# Nanobody substitutions against a carboxymuconolactone decarboxylase-like domain-containing protein

Target, a carboxymuconolactone decarboxylase-like domain-containing protein from leotiomyceta: MSAPTKTQNCLVPYVDIDAVPAEVAAAITHLPYRRNIFYLLGHSHGSFPRLMSVYANFFDGTRRILPLLDWQLVVLRISAALDAEYEWDVNAPVARINGMPEEKFAALKRSAGGGAEALAKEASFTERDRAILQLVDEQLATYTNTEKTVQQAKKLMTVEELVEVYIVLGVYALIARITKGLRIDLDGEIPGLEEHLNKVVTRD

Starting nanobody, numbered sequentially along the chain: EVQLVESGGGLVQAGGSLRLSCVASGIIVEDGFLAWYRQPPGNERDWVATILAVITNYADSVKGRFTVSRDNAKNTLYLQMNSLEPEDTATYYCWDVLNNIWGQGTLVTVSS

Computed backbone of the complex, before any changes:
């Protein structure tokens, strides 16, 4: 079990894994490498282990309704729109090793906050990408969606996929909020990260 | 009404292998956040392995020798233990992390 990263910027201490209930420790160490976010969320002894089960389901291609790259598109859009560097750094490698084109990363940042017009200008987005991003952008700005946006999405995805977009949005916006709010420290270099990610995040 | 029942323990010589089973009722093993722990004689319970969705992780002392797996059709969690050493002697428990339910345990004794 790896030792926690020493605090540099974070506004609260990271959890001492030896001082928490066993179920919290189990949730913190469920991955074979360290993430500061788990030591931060781990202060919430009652909620954190159950929350980790939710995130772990998105890692599992047999349980994920959204294709891997759509899941990551939502997460990276949240990260770009909210300027959540930690969440971007954690998730961009997952998207990249699973084939997200490099031009999409730039497009996600460039078009954030520019509305439907900015989305339409980005040649790297498919029609399905634009539908997903419009859902996310409206949600982050107004906490709802226009009927037009929802009806367009329904033409391009199943109801099950549509509902999962909202679930991913909610639980990953949570990550953006706590990591920015408490100024989480970046994880630093993780030896063998690509090899780890290929094992823990499974394809569709 | 969650119950976990371990089996497969016994006496084995060093270098040998055993497969432990944990049969579950009241939960679905495929969906579970489950773990194996062990308690050596006179000591505290020590973590052995965890499985959550497709993710498995192991204590350093057993990594490469022990493998956790599931048989979803039988609603059973397994621990395959290879290259056993006398230090592996313990009562082995399966644990449902989120419901905080432990099995009664199965004794493994590894002789020199």
């Amino acid at each position: 079990m790896s030792a926690p990263t020493k605090t540099q910027n974070c506004l609260v201490p990271y959890v001492d894994i030896d001082a928490v209930p066993a179920e919290v420790a189990a949730a913190i160490t469920h991955l074979p490498y360290r993430r500061n976010i788990f030591y931060l969320l781990g202060h919430s002894h009652g909620s954190f282990p159950r929350l980790m089960s939710v995130y772990a389901n998105f890692f599992d291609g047999t349980r994920r309704i959204l294709p891997l790259l759509d899941w990551q598109l939502v997460v990276l859009r949240i990260s770009a729109a909210l300027d959540a560097e930690y969440e971007w750094d954690v998730n961009a490698p997952v998207a990249r090793i699973n084939g997200m084109p490099e031009e999409k990363f730039a497009a996600l940042k460039r078009s954030a906050g520019g509305g439907a017009e900015a989305l339409a200008k980005e040649a790297s987005f498919t029609e399905r990408d634009r539908a997903i991003l419009q859902l996310v952008d409206e949600q982050l700005a107004t906490y709802t969606n226009t009927e037009k946006t929802v009806q367009q999405a329904k033409k391009l995805m199943t109801v099950e996929e549509l509902v999962e977009v909202y679930i991913v949005l909610g639980v990953y916006a949570l990550i953006a909020r706590i990591t920015k709010g408490l100024r989480i420290d970046l994880d630093g270099e993780i030896p063998g990260l690509e090899e780890h990610l290929n094992k823990v995040v499974t394809r569709d | 009404e969650v119950q976990l029942v371990e089996s497969g323990g016994g006496l084995v010589q060093a270098g040998g292998s055993l497969r432990l089973s944990c049969v579950a009722s009241g939960i679905i093993v495929e969906d579970g956040f489950l773990a194996w722990y062990r308690q050596p004689p006179g000591n505290e319970r020590d973590w052995v392995a965890t499985i959550l969705a497709v993710i498995t992780n192991y204590a350093d002392s057993v990594k490469g020798r022990f493998t956790v797996s599931r048989d979803n059709a039988k609603n059973t969690l397994y621990l395959q233990m290879n290259s056993l050493e006398p230090e592996d002697t313990a009562t082995y428990y399966c644990w449902d992390v989120l419901n905080n339910i432990w099995g009664q345990g199965t004794l493994v004794t590894v002789s020199s």

All structures and binding effects were predicted by computation, not measured.

## Mutant 1: I55F and L98I

Modelling of I55F with L98I indicated improved binding. In CDR2, Ile55 had packed against target His30, Leu31, Phe59 and Val200. The larger Phe55 kept these and reached Ala56 and His196, while neighbouring binder Val54 traded Thr202 for Phe59 and Val200. In CDR3, Ile98 preserved the packing on target Pro49 and Arg50 and the backbone hydrogen bond to Arg50. Fuller coverage of a hydrophobic patch was a plausible cause, although the pair could not be separated here. This mutant became the current lead.

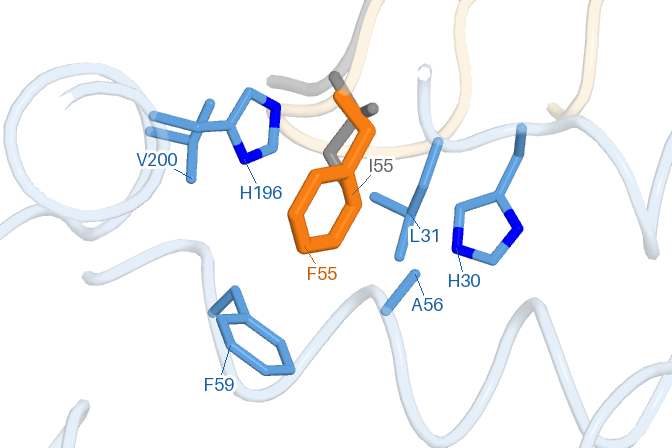
I55F beside target His30, Leu31, Ala56, Phe59, His196 and Val200, with the old side chain gray, the new one orange and target residues blue. Only one of the repeated predictions is pictured each time, with dashes for its possible hydrogen bonds; only those that persist from model to model count as bonds in the text.

## Mutant 2: N57G

Computationally, the binder carrying N57G bound more favorably than the current lead. CDR2 Asn57 had hydrogen-bonded to the backbone of target Thr29 and Leu31 and rested on Leu31 and Pro32, whereas glycine only grazed His30 and Leu31. Target His30 exchanged binder Leu52 and Phe55 for the framework, packing on Tyr37 and hydrogen-bonding to Trp47, and binder Phe33 swapped Ala26 for Met52. Removing the side chain may have let the surfaces settle into a better fit. N57G was carried forward.

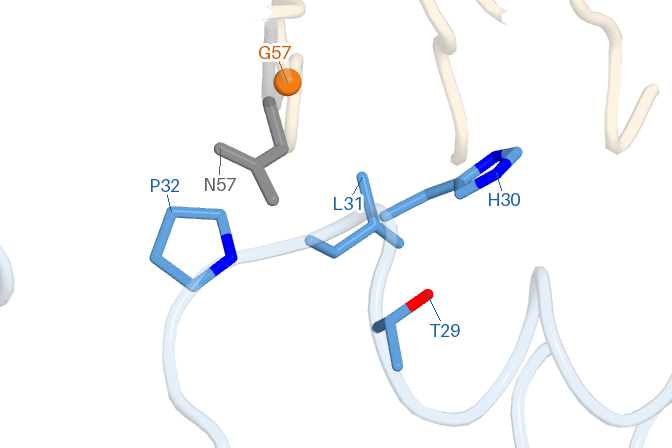
N57G beside target Thr29, His30, Leu31 and Pro32.

## Mutant 3: G57V and I98Y

Predicted binding under G57V and I98Y was severely impaired. Gly57 had lain near target His30 and Leu31, and Ile98 against Pro49 and Arg50, but the mutant could not be placed reliably on the target. Both substitutions added bulk, and either might have disturbed the fit. Neither was kept.

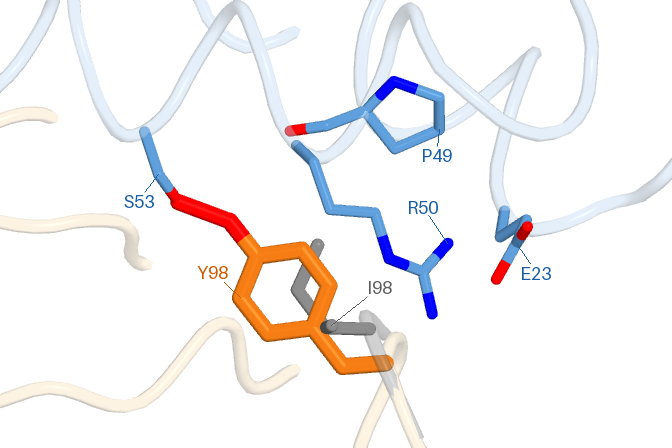
I98Y with target Glu23, Pro49, Arg50 and Ser53.

## Mutant 4: D31L and I98Y

The D31L/I98Y variant was predicted to be a much weaker binder than the current lead. In CDR1, Leu31 replaced the salt bridge from Asp31 to target Arg63 with simple packing. Tyr98 stayed on target Pro49 and Arg50 and added hydrogen bonds to Ser53 and the Pro49 backbone, while binder Phe33 returned from Met52 to Ala26. Tyrosine had now appeared in two poor mutants, but never alone, so its share remained uncertain. The pair was dropped.

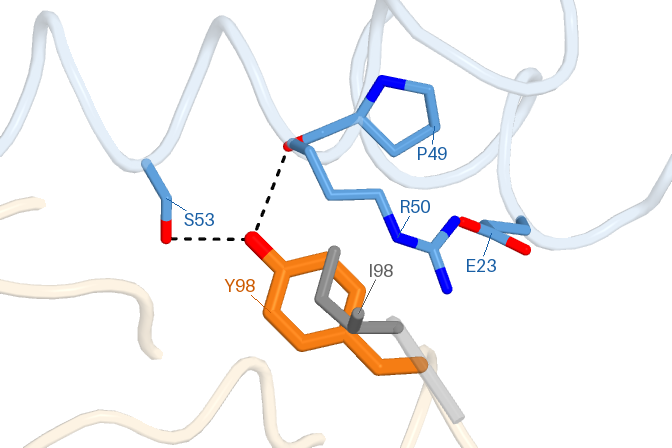
I98Y beside target Glu23, Pro49, Arg50 and Ser53.

## Mutant 5: F55I

For F55I, the model returned impaired binding. Isoleucine retained the contacts of phenylalanine with target Leu31, Ala56, Phe59 and Val200 and added Pro32. Its surroundings changed, however: binder Phe33 lost Met52, Leu52 lost Leu31, and Val54 exchanged Val200 for Thr202. This reversal isolated a benefit of Phe55, whose ring perhaps seated the rest of the interface better. Phenylalanine stayed.

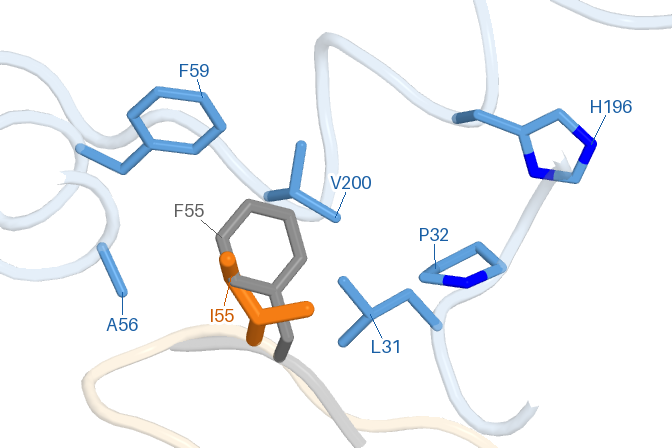
F55I among target Leu31, Pro32, Ala56, Phe59, His196 and Val200.

## Mutant 6: V97I and I98L

In the computed complex, the binder with V97I and I98L compared favorably with the current lead. CDR3 Ile97 packed on target Glu23 as valine had, with a little more nonpolar surface. Leu98, the starting residue, kept Pro49 and Arg50 and restored the backbone hydrogen bond to Arg50, which had lapsed in the current lead. Framework Tyr37 also gained a hydrogen bond to target His30. Neither substitution could be credited alone, and both entered the new lead.

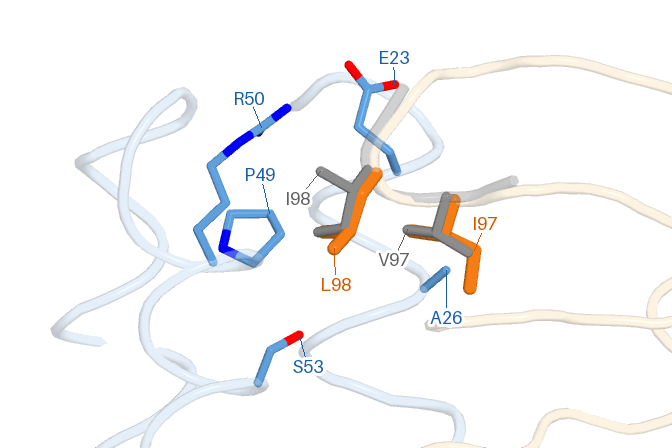
V97I and I98L beside target Glu23, Ala26, Pro49, Arg50 and Ser53.

## Mutant 7: V54A and G57E

With V54A and G57E, modelled binding was greatly impaired. CDR2 Val54 had packed on target Phe59 and Asp60, and alanine reached only Asp60. Glu57 lay against target His30 and Pro32, where glycine had hardly made contact. Binder Phe55 shifted from Ala56 to Pro32, Phe33 lost Met52 and Leu52 lost Leu31. Lost hydrophobic cover and an intruding charged side chain could both have contributed. The current lead stood.

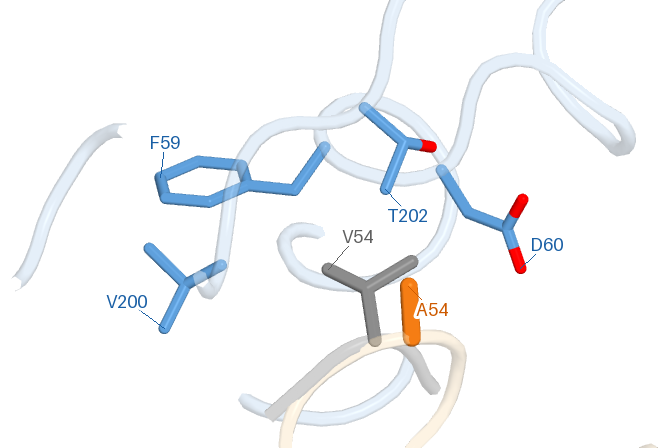
V54A beside target Phe59, Asp60, Val200 and Thr202.

## Mutant 8: V54L and L98N

The V54L/L98N variant was a weaker predicted binder than the current lead. Leu54 kept target Asp60 and reached Val200 and Thr202, but gave up Phe59. Asn98 retained the contacts of leucine, added a hydrogen bond to target Ser53, and put a polar amide against nonpolar Pro49. Binder Phe55 also touched His196. The extra contacts brought no net benefit, and both substitutions were discarded without either being singled out.

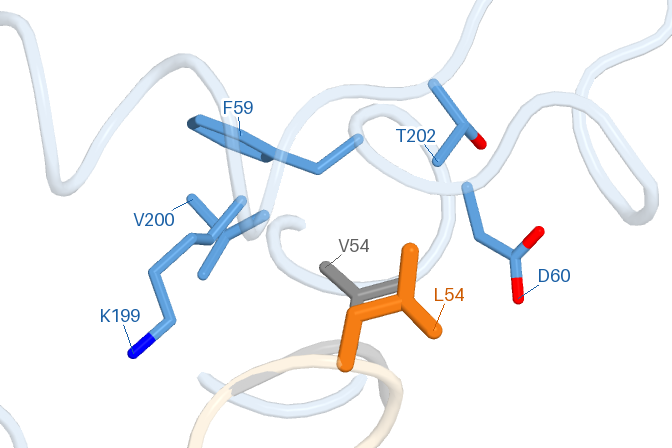
V54L beside target Phe59, Asp60, Lys199, Val200 and Thr202.

## Mutant 9: V54R and G57Y

Model output for V54R with G57Y showed sharply impaired binding. No dependable arrangement of the complex emerged, so new contacts could not be assigned. The mutant introduced two large CDR2 side chains, one where valine had met target Phe59 and Asp60 and one where glycine had left room by His30 and Leu31. Crowding was a possible cause, and neither was retained.

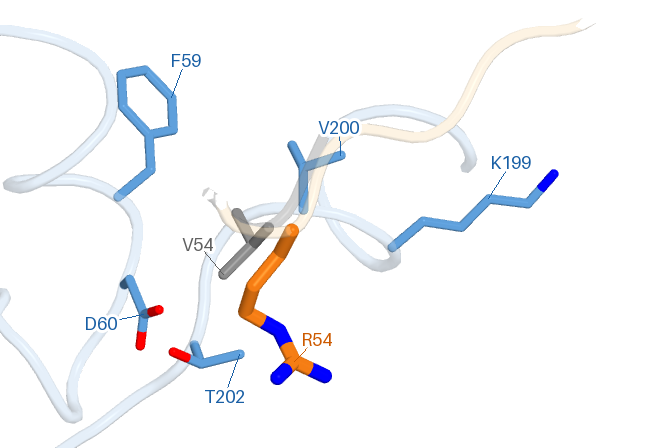
V54R with target Phe59, Asp60, Lys199, Val200 and Thr202.

## Mutant 10: I97P

By computation, the binder carrying I97P bound far less favorably than the current lead. Ile97 had rested on target Glu23, whereas the proline mutant had no well-defined binding position. Proline restricts the backbone and lacks an amide hydrogen, so it may have distorted the short CDR3, which also presented Trp95 and Leu98 to the target. Ile97 remained.

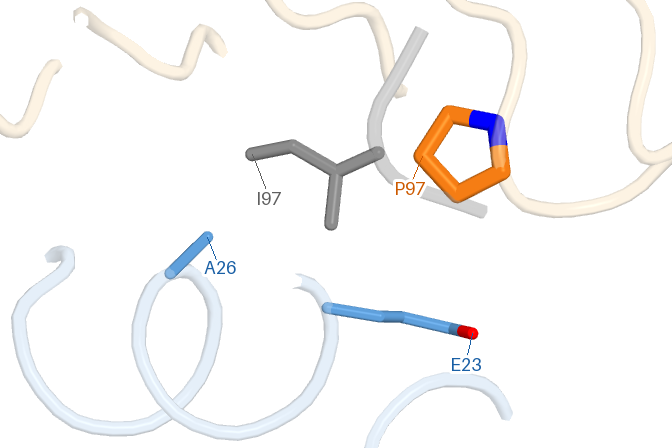
I97P with target Glu23 and Ala26.

## Mutant 11: V54A

Binding under V54A was predicted to be impaired. Alanine lost target Phe59 and Asp60 and touched only Val200, while binder Phe33 lost Met52 and Leu52 lost Leu31. Valine apparently filled this site in a way that a methyl group could not. The decline was smaller than in mutant 7, suggesting that G57E had added a penalty there. Val54 was kept.

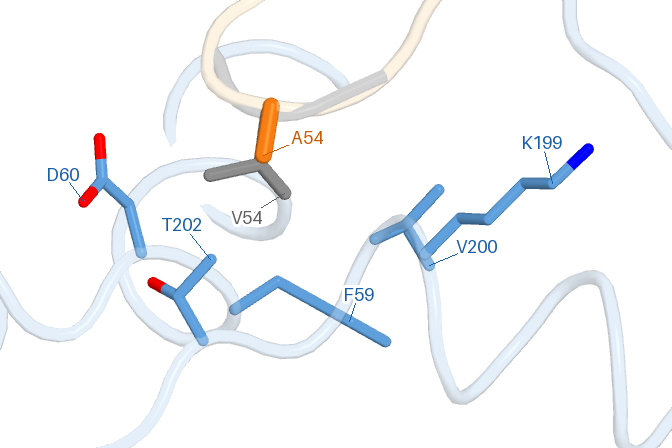
V54A beside target Phe59, Asp60, Lys199, Val200 and Thr202.

## Mutant 12: L98Y

The L98Y variant was modelled as a weaker binder than the current lead. Tyrosine still packed on target Pro49 and Arg50, but the backbone hydrogen bond to Arg50 gave way to a bond with Ser53. As with Asn98, reaching Ser53 came with no improvement, which suggested that aliphatic shape mattered more here than added polarity. Leu98 stayed.

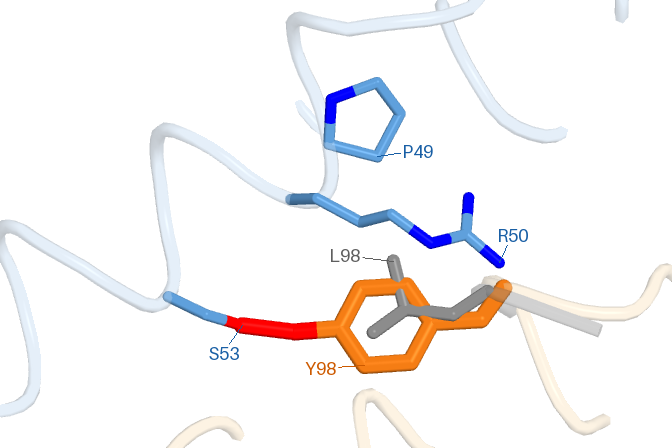
L98Y beside target Pro49, Arg50 and Ser53.

## Mutant 13: N99D

Modelling of N99D indicated essentially unaltered binding. Neither asparagine nor aspartate held a persistent target contact from this CDR3 position, which probably explained why the added charge was tolerated. Binder Thr50 gained packing on target Leu31 without evident benefit. The substitution was not adopted.

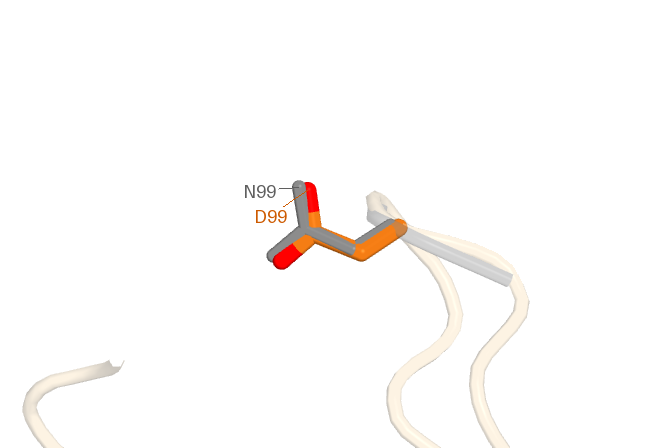
N99D, with no target residue close enough to be drawn.

## Mutant 14: I97N and N100Y

Computationally, the binder with I97N and N100Y fared much worse than the current lead. Ile97 had packed on target Glu23, which CDR3 Asn100 only brushed, and the mutant yielded no trustworthy complex. Losing a hydrophobic side chain or adding a bulky ring near this helix might have been responsible. Both were set aside.

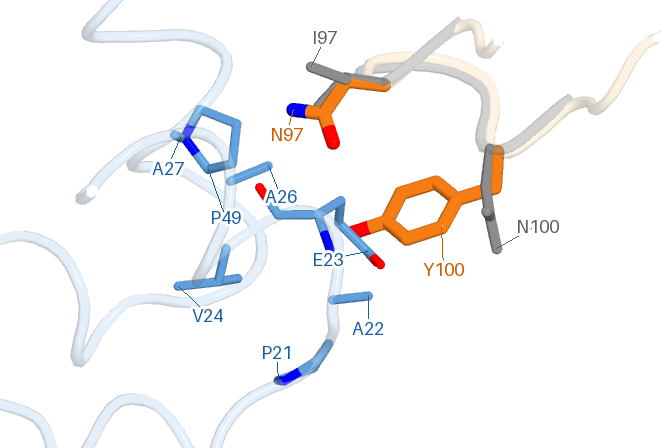
I97N and N100Y laid onto the earlier design's pose, near target Pro21, Ala22, Glu23, Val24, Ala26, Ala27 and Pro49.

## Mutant 15: V54R

Under V54R, predicted binding was severely impaired. Arginine formed no salt bridge with target Asp60. It left Phe59 and Asp60 to pack on Val200 and Thr202 and hydrogen-bond to the Lys199 backbone. Binder Tyr37 lost its hydrogen bond to His30, and Leu52 lost Leu31. Like alanine and leucine, arginine missed Phe59, pointing to a site suited to the size and shape of valine. V54R was not kept, and its large effect alone meant that mutant 9 said little about Tyr57.

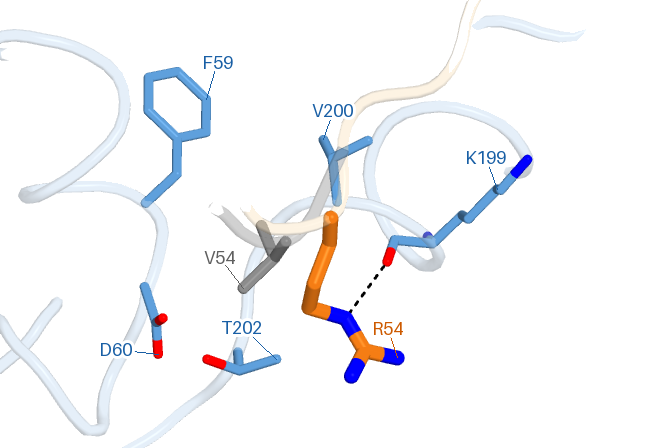
V54R beside target Phe59, Asp60, Lys199, Val200 and Thr202.

## Mutant 16: L52D and I97L

The L52D/I97L variant was expected to be a far weaker binder than the current lead. CDR2 Leu52 had nestled among target Leu31, Met52, Ser53 and Ala56, and Ile97 had met Glu23, but the mutant could not be positioned with confidence. Burying a carboxylate in that largely nonpolar site seemed the likelier cause, though I97L was never tested separately. The current lead was unchanged.

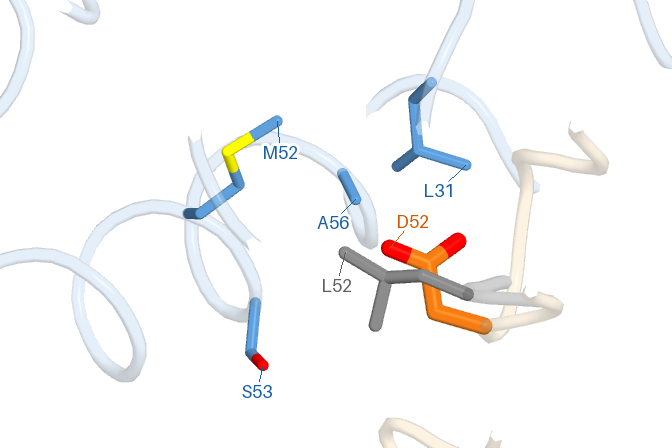
L52D laid onto the earlier design's pose, among target Leu31, Met52, Ser53 and Ala56.

## Mutant 17: D31Y

For D31Y, the model gave about the same binding as for the current lead. Tyrosine packed on target Arg63 in place of the salt bridge, and binder Arg70 came close to the like charge of Arg63. The salt bridge therefore appeared replaceable, so its loss alone was unlikely to explain mutant 4. Asp31 was retained.

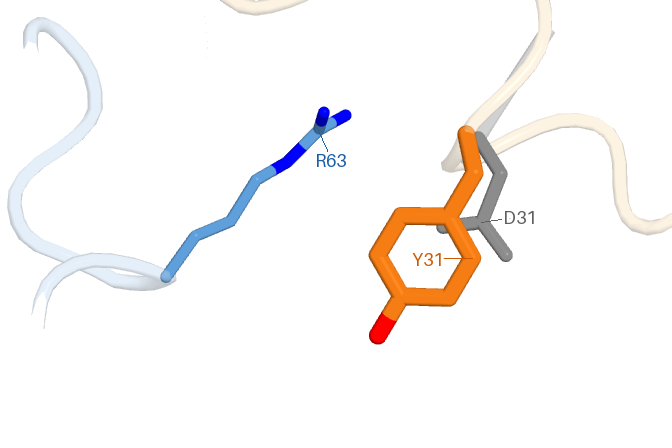
D31Y beside target Arg63.

## Final design

The best design was mutant 6, carrying I55F, N57G and V97I, with position 98 back at leucine. It had a confidently modelled interface and was predicted to bind far better than the starting nanobody.

Final sequence: EVQLVESGGGLVQAGGSLRLSCVASGIIVEDGFLAWYRQPPGNERDWVATILAVFTGYADSVKGRFTVSRDNAKNTLYLQMNSLEPEDTATYYCWDILNNIWGQGTLVTVSS

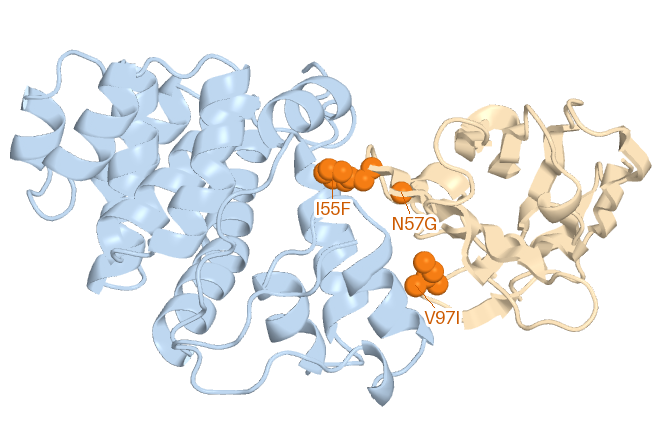
The whole final complex, with the target pale blue, the binder pale orange and side chains that differ from the start as orange spheres.

## What the predictions favored for this target

The predictions favored a hydrophobic CDR2 spread over target Leu31, Met52, Ala56, Phe59 and Val200, with leucine at binder position 52, compact valine at 54 and aromatic phenylalanine at 55. Glycine was preferred at 57, where it accompanied contact between target His30 and binder Tyr37, Trp47 and Thr50. Larger replacements for glycine all fared poorly, although only asparagine was compared with it in isolation.

In CDR3, the models favored aliphatic side chains, with Ile97 on target Glu23 and Leu98 on Pro49 and Arg50. Binder Trp95 covered Ala22, Glu23 and Ala26, and Phe33 covered Ala27 and Met52, but neither was varied. Position 31 tolerated tyrosine, and position 99 aspartate.

The predictions argued against shrinking or charging position 54, proline at 97, tyrosine at 98 and, less certainly, charge at 52 or 57. New hydrogen bonds to target Ser53 or Lys199 never came with a gain, so well-fitted nonpolar side chains appeared to be the better choice at the positions that made them.